# Binding a strand edge and a helix on a RidA family protein

An exposed β-strand beside a helix poses a twofold chemical problem. The strand offers backbone groups that need well-aligned hydrogen-bond partners, while the surrounding side chains mix hydrocarbon and sulfur with amides and acids. Here a 63-residue minibinder faced such a site on a RidA family protein from Pseudomonadota.

Target sequence: MKREALRVEPISSAEVPIERQSELVMEQMKLCLETAGASLDSVMKCNVYCTSTKHFAAFNAVYARYFPNYPPARIFVCTPEWFGPFDVEIDCIAMM

Starting binder: HPRPRIIRLRFHLPSEDELIVRVWADEDVKRRLSELDWPDYELIERRVEDGVLILRLRRRPRR

This is the structural model for those sequences.
């Protein structure tokens, strides 16, 4: 490999804090669940994908605000390769 | 027999202004999400790929 692993270094990711990225995603998740007739309370599992373990504390502080009681099962996974400027992706599975 | 209904959502941020949502759900849920009027986003693309609804959203230009 003539360069280190494939990576994205967009200016926008350097200017957007993890907390902001986390809030954007968590707010849209809440909205989608409620529109579907579910809610955050019915989420069974979340998979969280980040570019580095160093983001965990900031992400977790935001995440916990959306699940104040019994948070769902969660996997936190770091992946060094990823398309796009942002450092966090999340998926969830919920019961309706 | 009851059939549990589940929904899976995945959120991806390709840029500061865009959000992609992937939806694994029944047709009623996919229809509701396709018709959602997002408060801070405009739906710019809707498609289905292998049964998965894909919504591309762009943040409204107010900043």
């Amino acid at each position: 490999m003539k360069r280190e692993a494939l990576r994205v270094e967009p200016i926008s990711s350097a200017e957007v804090p993890i907390e902001r990225q986390s809030e954007l995603v968590m707010e849209q998740m809440k909205l989608c669940l409620e529109t579907a007739g579910a809610s955050l309370d019915s989420v069974m599992k979340c998979n969280v994908y980040c570019t580095s373990t160093k983001h965990f504390a900031a992400f977790n502080a935001v995440y916990a605000r959306y699940f104040p009681n019994y948070p769902p099962a969660r996997i936190f996974v770091c992946t060094p390769e990823w398309f796009g400027p942002f450092d966090v992706e999340i998926d969830c599975i919920a019961m309706m | 027999h009851p059939r549990p209904r589940i929904i899976r959502l995945r959120f991806h941020l390709p840029s500061e202004d865009e959000l992609i949502v992937r939806v694994w759900a029944d047709e009623d849920v996919k229809r509701r999400l396709s018709e959602l009027d997002w408060p801070d986003y405009e739906l710019i693309e809707r498609r289905v790929e292998d049964g998965v609804l894909i919504l591309r959203l762009r943040r409204r230009p107010r900043r």

All structures and outcomes below were predicted by a model, and none was checked by experiment.

Residues belong to the binder unless assigned to the target. Initially, the binder's first strand paired with the target's through backbone hydrogen bonds from Arg5, Ile7, Leu9 and Phe11 to target Met96, Ala94, Cys92 and Ile90, respectively. A binder helix and the following loop lay against the target helix bearing Gln28 and Cys32. Each round applied substitutions to the baseline, the best design so far.

## Round 1: I7W/L33Y/R63K

Ile7 rested against target Ala94 and Met96, and helical Leu33 against target Cys32 and Thr35; Arg63 had no steady partner. The variant was predicted to bind more weakly. Trp7 reached further, to target Leu33, Ala38 and Met95, and Tyr33 hydrogen-bonded to the backbone of target Cys32. However, Val29 lost its contacts, suggesting that the larger rings crowded a neighbor away.

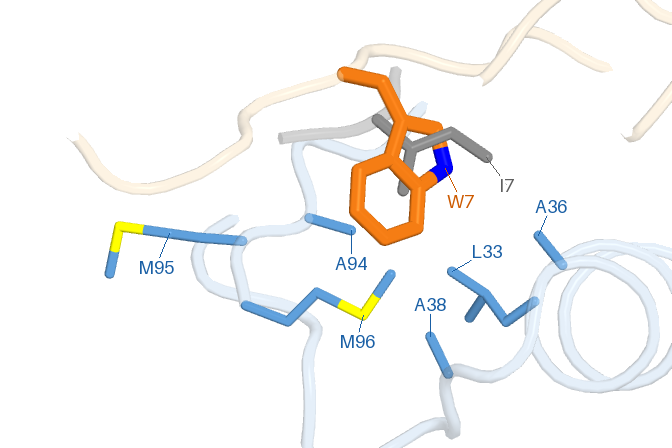
I7W near target Leu33, Ala94 and Met96, with the old side chain gray, the new one orange and target residues blue. Each close-up shows one of several predicted models, with close polar atoms joined by dashes; only those that persist from model to model count as bonds in the text.

## Round 2: I7Y/V29F

Strand residue Ile7 and helix residue Val29 both touched target Met96, with Val29 also meeting target Ala36. Binding was predicted to be much weaker. Tyr7 kept its backbone bond but lost side-chain contact with target Ala94, and Phe29 touched only target Ala36. Arg5, Leu9 and Phe11 also lost packing, so the added bulk may have loosened the strand's fit.

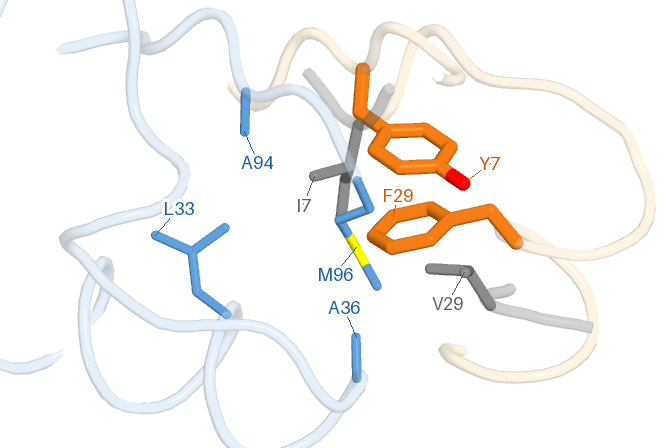
I7Y/V29F beside target Ala36, Ala94 and Met96.

## Round 3: P4L/L33G/L36T

Pro4 lay against target Met95, while Leu33 and Leu36 covered target Leu31, Cys32 and Thr35. By the model, this variant was far less likely to bind, and it could not be placed reliably. Losing both leucines probably stripped away nonpolar cover, and glycine may also have destabilized the binder's helix.

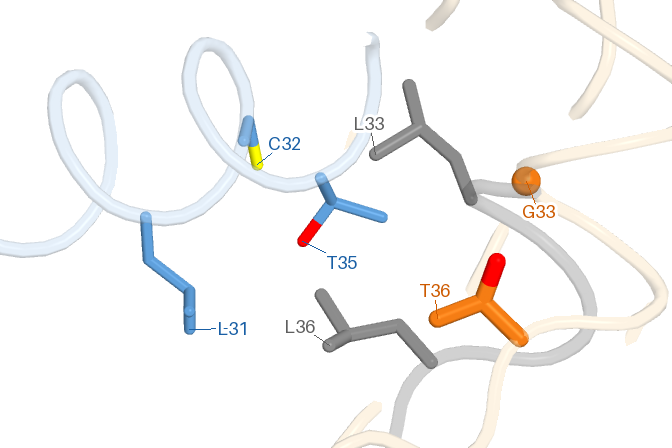
L33G/L36T opposite target Leu31, Cys32 and Thr35.

## Round 4: L9S/R59A/R63V

Leu9 bridged the target's helix and strand, touching its Cys32, Leu33 and Cys92. Arg59 sat near the like-charged target Arg20, and Arg63 had no regular contact. The combination was predicted to be severely damaging, leaving no dependable complex. Small, polar serine probably left a nonpolar hollow unfilled, outweighing any relief of charge repulsion.

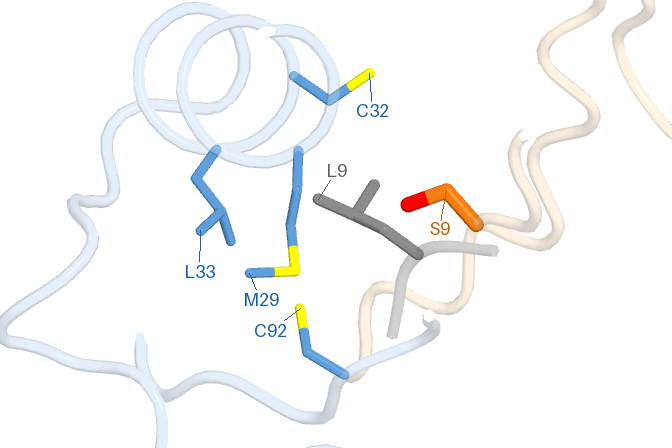
L9S among target Met29, Cys32, Leu33 and Cys92.

## Round 5: R8Y/S15V

Arg8 formed a salt bridge with target Asp91 and leaned on target Ile93; loop residue Ser15 grazed target Pro85 and Phe86. The model judged binding much less likely and settled on no convincing arrangement. Tyrosine cannot replace the charge pairing, although valine could also have disturbed the loop.

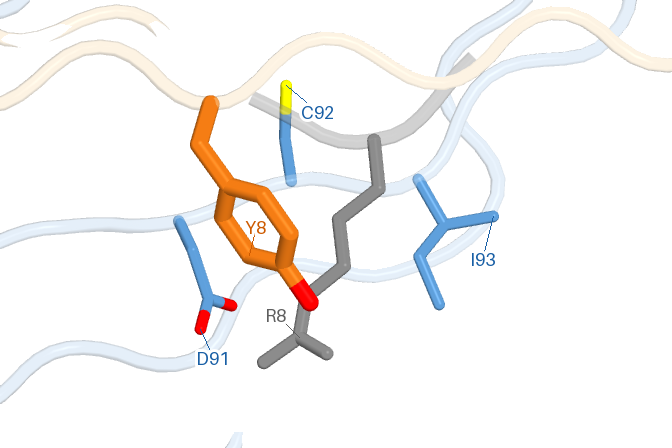
R8Y near target Asp91 and Ile93, with the variant overlaid on the baseline pose.

## Round 6: I7Y/L13M

Ile7 contacted target Ala94 and Met96, while loop residue Leu13 met target Gln21, Val25 and Phe86. Predicted binding weakened sharply. Met13 exchanged target Gln21 for target Leu24. As in round 2, Tyr7 lost packing against target Ala94, Arg5 against target Met96, and Leu9 against target Cys32. The repetition implicated the tyrosine, without isolating it.

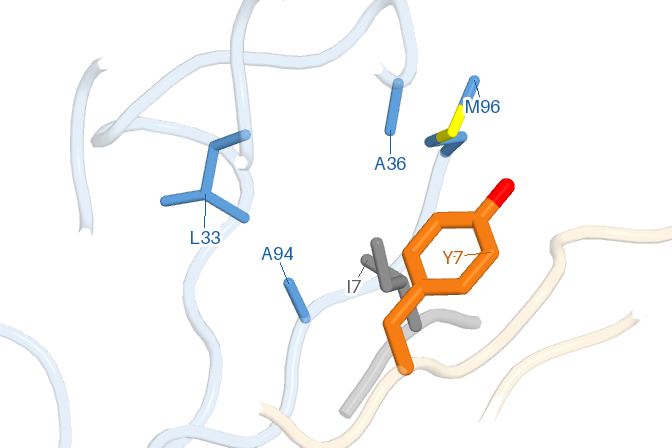
I7Y beside target Leu33, Ala94 and Met96.

## Round 7: I7V/F11M/L19R

Ile7 lay over target Ala94 and Met96, Phe11 against target Val25, Gln28, Met29 and Cys32, and Leu19 against target Gln28. These substitutions were predicted to be damaging. Val7 lost side-chain contact with target Ala94. Met11 touched target Ile90 but gave up target Val25 and Cys32, while Arg19 added target Leu24. The slimmer residues at 7 and 11 plausibly filled the interface less well.

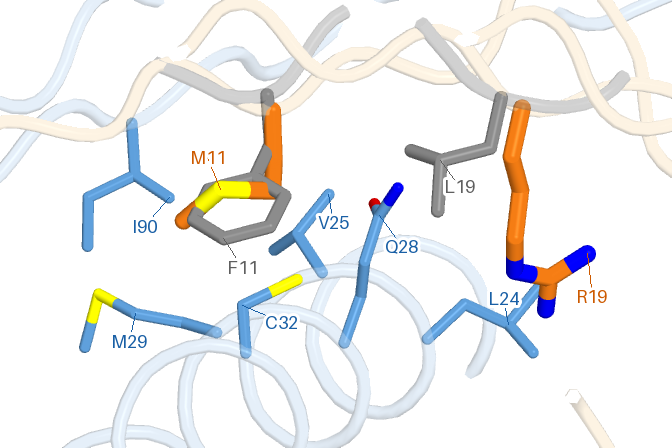
F11M/L19R around target Leu24, Gln28, Met29 and Ile90.

## Round 8: I7H/F11E/Y41T

Ile7 and Phe11 supplied nonpolar packing along the paired strand, and Tyr41 touched target Gln28. The variant was far less likely to bind, by the model, which found no reliable placement. Burying glutamate beside target Met29 and Cys32 would cost it its hydration, a likely problem, though the other substitutions may have contributed.

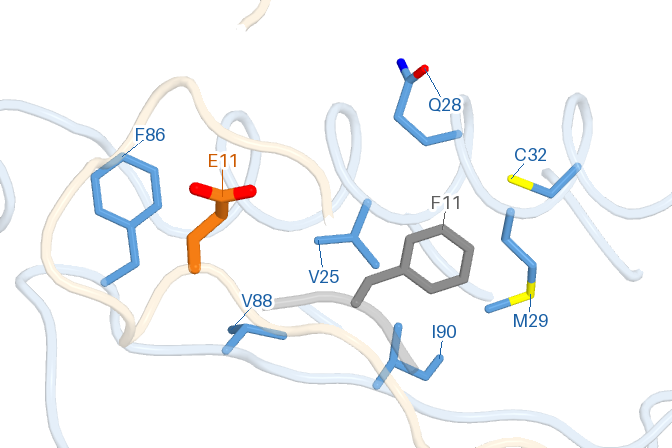
F11E near target Val25, Met29 and Cys32, with the variant overlaid on the baseline pose.

## Round 9: I6V/I7W/F11R

Ile6 touched target Met95, Ile7 target Ala94 and Met96, and Phe11 the target helix. The predicted damage was large, and no credible complex emerged. Since Trp7 had allowed a defined complex in round 1, suspicion fell mainly on arginine: a positive charge probably suited position 11 no better than a negative one.

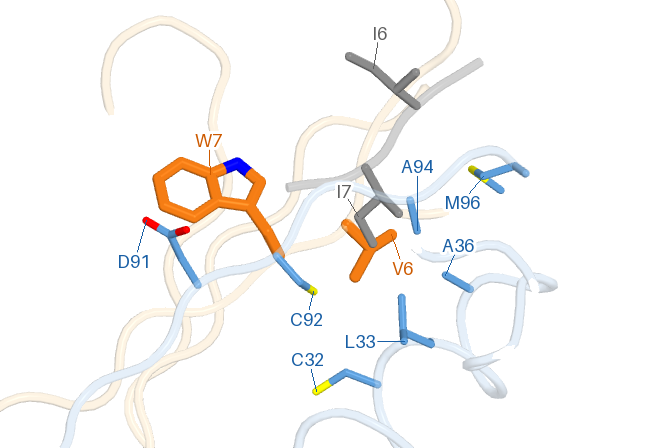
I6V/I7W near target Cys92, Ala94 and Met96, with the variant overlaid on the baseline pose.

## Round 10: E16P/R56K

Loop residue Glu16 lay against target Val16 and Phe86, whereas Arg56 made no lasting contact. The variant was predicted to bind more tightly and became the baseline. Pro16 touched target Ser13, while Phe11 and Leu36 each lost some packing. The contacts did not explain the gain; proline may have stiffened the loop or removed a charge from nonpolar surroundings.

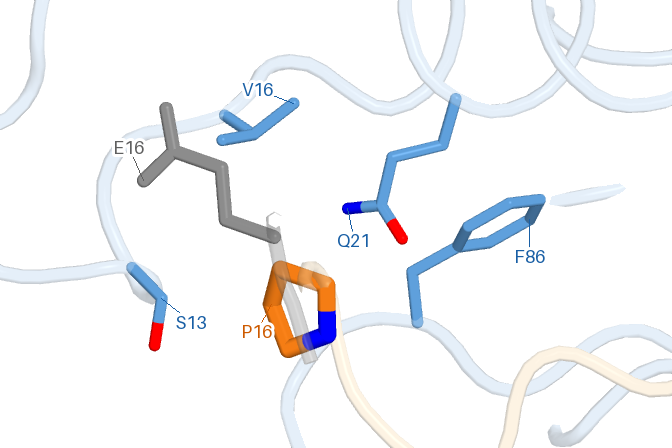
E16P near target Ser13, Val16 and Phe86.

## Round 11: R10S/L13M/W38M

Arg10 touched target Glu89 and formed a salt bridge with target Asp91. Leu13 met target Val25 and the backbone of target Val88, and Trp38 covered target Gln28, Leu31 and Cys32. The set was predicted to be advantageous, and all three were carried forward.

Ser10 made only glancing contact, so that salt bridge appeared dispensable. Met13 lay against target Leu24 and Phe86, and Met38 retained target Gln28 and Leu31. His12 gained a hydrogen bond to target Glu89 and Val21 reached target Cys32, although Ile7, Val29 and Tyr41 lost some packing. Flexible methionines may have let the surfaces settle together, but no substitution could be credited alone.

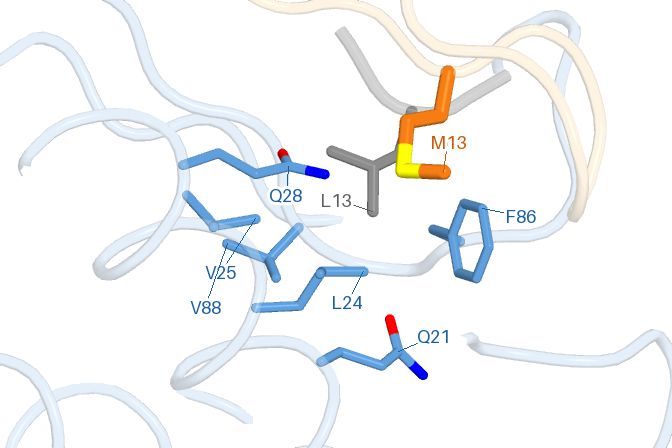
L13M among target Leu24, Val25, Phe86 and Val88.

## Round 12: I7W/L9K

Ile7 now rested against target Met96, and Leu9 against target Leu33 and Cys92. Binding became far less likely by the model, with no trustworthy pose. Lysine would put a charge into the nonpolar space where serine had been tried, again suggesting a need for hydrocarbon, although Trp7 may have added crowding.

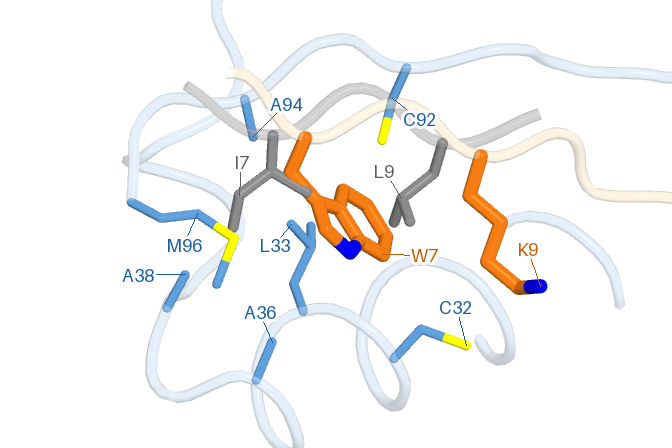
I7W/L9K near target Leu33, Cys92, Ala94 and Met96.

## Round 13: S15F/D40I

Ser15 skimmed target Pro85 and Phe86, and Asp40 had no steady partner. The pair was predicted to weaken binding greatly. Phe15 settled against target Pro85, while Ile40 only brushed target Gln28. Pro16 lost target Pro85 and Met13 lost target Phe86, so the new ring may have displaced its loop neighbors.

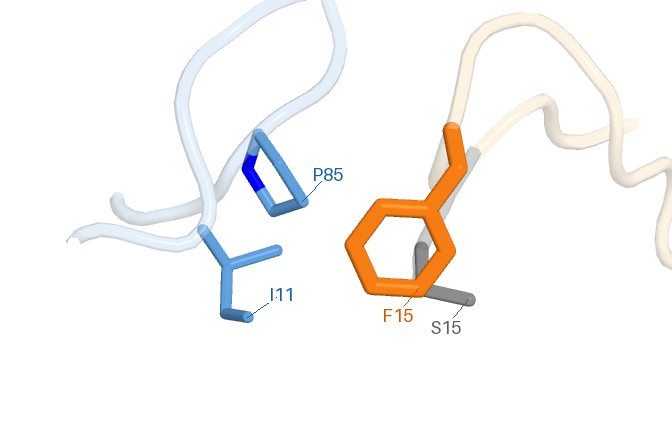
S15F beside target Ile11 and Pro85.

## Round 14: P16D/L19N/D37E

Pro16 contacted target Ser12 and Pro85, Leu19 met target Gln28, and Asp37 grazed target Leu31. The variant was predicted to bind much more weakly. Asp16 lost proline's partners and only skirted target Val16 and Leu24. Asn19 kept target Gln28, and Glu37 had no steady contact. Restoring an acid at 16 probably unseated the loop.

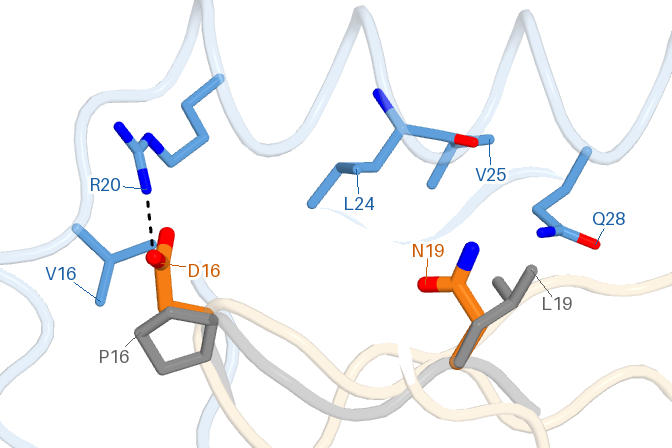
P16D/L19N near target Val16, Leu24 and Gln28, with the baseline binder overlaid on the new pose.

## Round 15: L9Y/P14W/M38A

Leu9 touched target Leu33 and Cys92, Pro14 lightly met target Phe83 through Pro85, and Met38 covered target Gln28 and Leu31. The model predicted a severely damaging effect. Tyr9 kept leucine's contacts and hydrogen-bonded to the backbone of target Cys32, but Trp14 found little purchase and Ala38 lost target Gln28. Ile6, Pro16 and Leu36 also lost packing, perhaps because the rings shifted the binder.

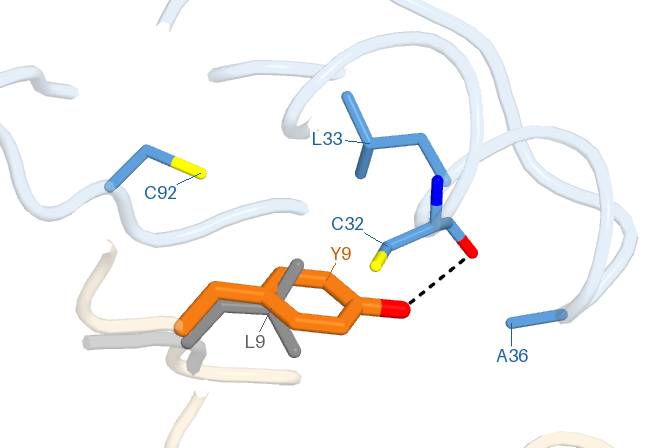
L9Y among target Cys32, Leu33 and Cys92.

## Round 16: P16D/R32Y/Y41F

Pro16 lay against target Ser12 and Pro85, Arg32 against target Ala36, and Tyr41 loosely beside target Leu24 and Gln28. Much weaker binding was predicted. Asp16 formed a salt bridge with target Arg20 and Phe41 packed more closely, but Tyr32 lost target Ala36 and His12 lost its hydrogen bond. Aspartate again abandoned proline's partners, and the charge pair apparently could not offset the combined losses.

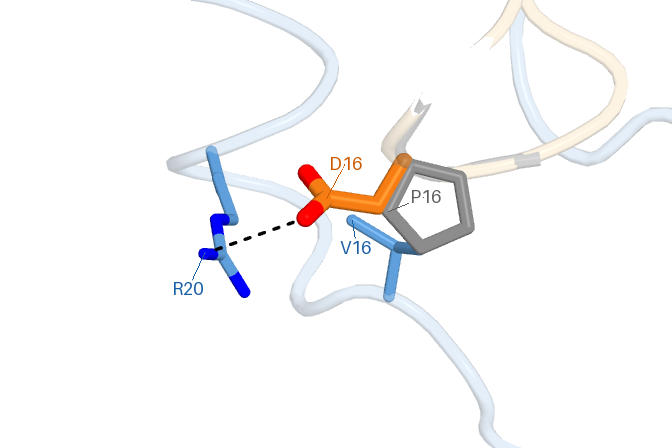
P16D near target Val16 and Arg20, with the baseline binder overlaid on the new pose.

## Round 17: P16F/V29I/D40Y

Pro16 touched target Ser12 and Pro85, Val29 grazed target Ala36 and Met96, and Asp40 had no consistent contact. This variant was predicted to bind more tightly and replaced the baseline. Phe16 spread across target Ile11, Ser12, Ser13, Pro85 and Phe86, and Arg32 gained a hydrogen bond to the backbone of target Ala36. Ile29 remained marginal and Tyr40 unengaged, making the ring that spanned two target loops the likeliest, though unisolated, cause.

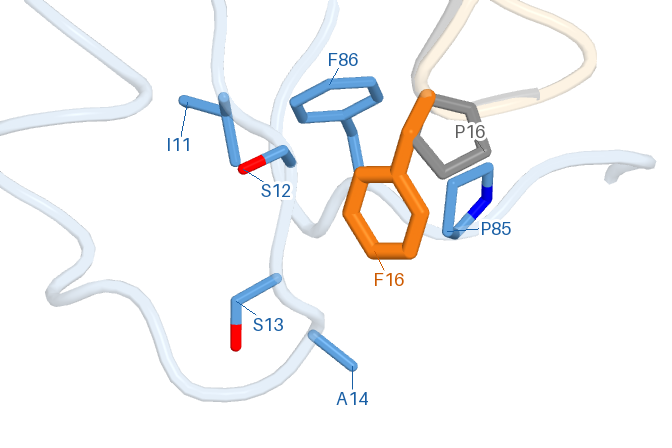
P16F among target Ile11, Ser12, Ser13, Pro85 and Phe86.

## Round 18: V21S/L33Y/Y41M

Val21 touched target Cys32, Leu33 covered target Cys32, Thr35 and Ala36, and Tyr41 hydrogen-bonded to target Gln28. The model rated the variant far less likely to bind and could not position it with confidence. Plausibly, the substitutions together spoiled the nonpolar fit around target Cys32 and removed the bond to target Gln28.

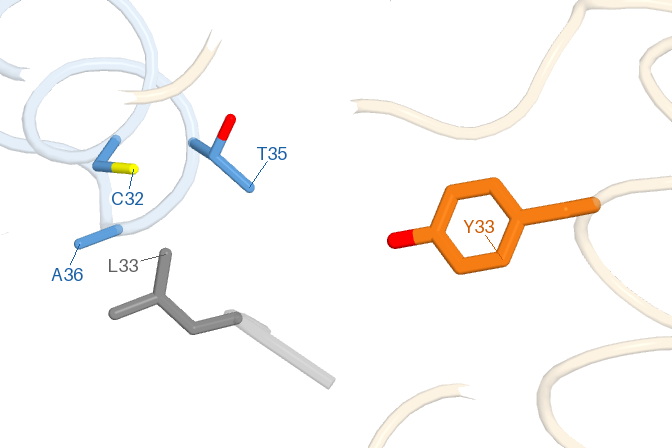
L33Y near target Cys32, Thr35 and Ala36, with the variant overlaid on the baseline pose.

## Round 19: I6D/P14A/L19Y

Ile6 rested against target Met95, Pro14 brushed target Phe83 through Pro85, and Leu19 met target Gln28. Predicted binding fell steeply. Asp6 and Ala14 made only faint contact, and Tyr19 shifted to target Leu24. Phe16 lost target Pro85 and Phe86. Aspartate was probably a poor partner for methionine, and losing proline may have relaxed the loop holding Phe16.

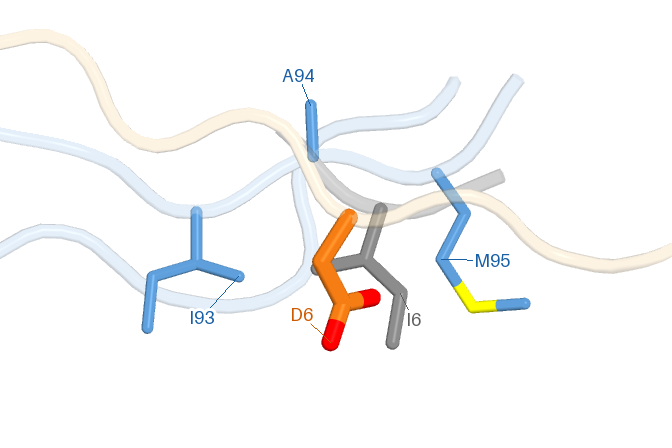
I6D beside target Ile93, Ala94 and Met95.

## The resulting design

The best design came from round 17 and differed from the start by R10S/L13M/E16F/V29I/W38M/D40Y/R56K. It was predicted to bind much more tightly than the starting binder, with a confidently modelled interface.

Final binder: HPRPRIIRLSFHMPSFDELIVRVWADEDIKRRLSELDMPYYELIERRVEDGVLILKLRRRPRR

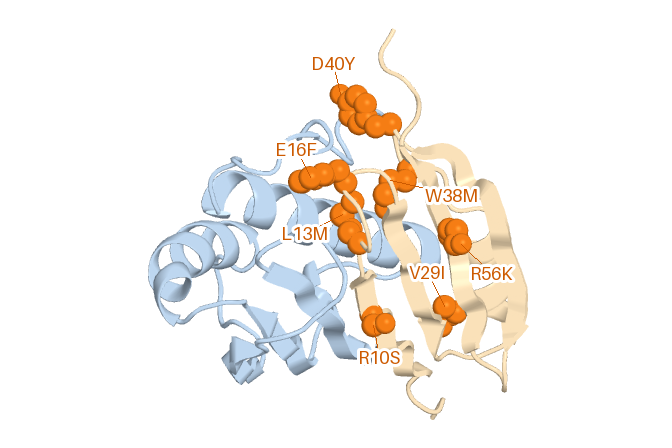
The final complex, with the target pale blue, the binder pale orange and side chains that differ from the start as orange spheres.

## What the target asks of a binder

Because substitutions came in groups, individual preferences remained inferences. The predictions favored a strand paired through positions 5, 7, 9 and 11 to target Met96, Ala94, Cys92 and Ile90, with isoleucine at 6 and 7, leucine at 9 and phenylalanine at 11. Charges at 6, 9 or 11 and rings at 7 or 9 appeared only in variants predicted to bind more weakly. Arg8 was retained and His12 bonded to target Glu89, whereas position 10 did not need its salt bridge.

Against the target helix, the predictions favored aliphatic side chains at 19, 21, 33 and 36, methionine at 38, and hydrogen bonds from Arg32 and Tyr41. In the loop, they favored Met13 beside target Leu24 and Phe86, Pro14 and a small residue at 15, and phenylalanine at 16 spanning the target loops around Ser12 and Pro85. They disfavored an acid at 16, and bulk that won a new contact at the expense of its neighbors' packing.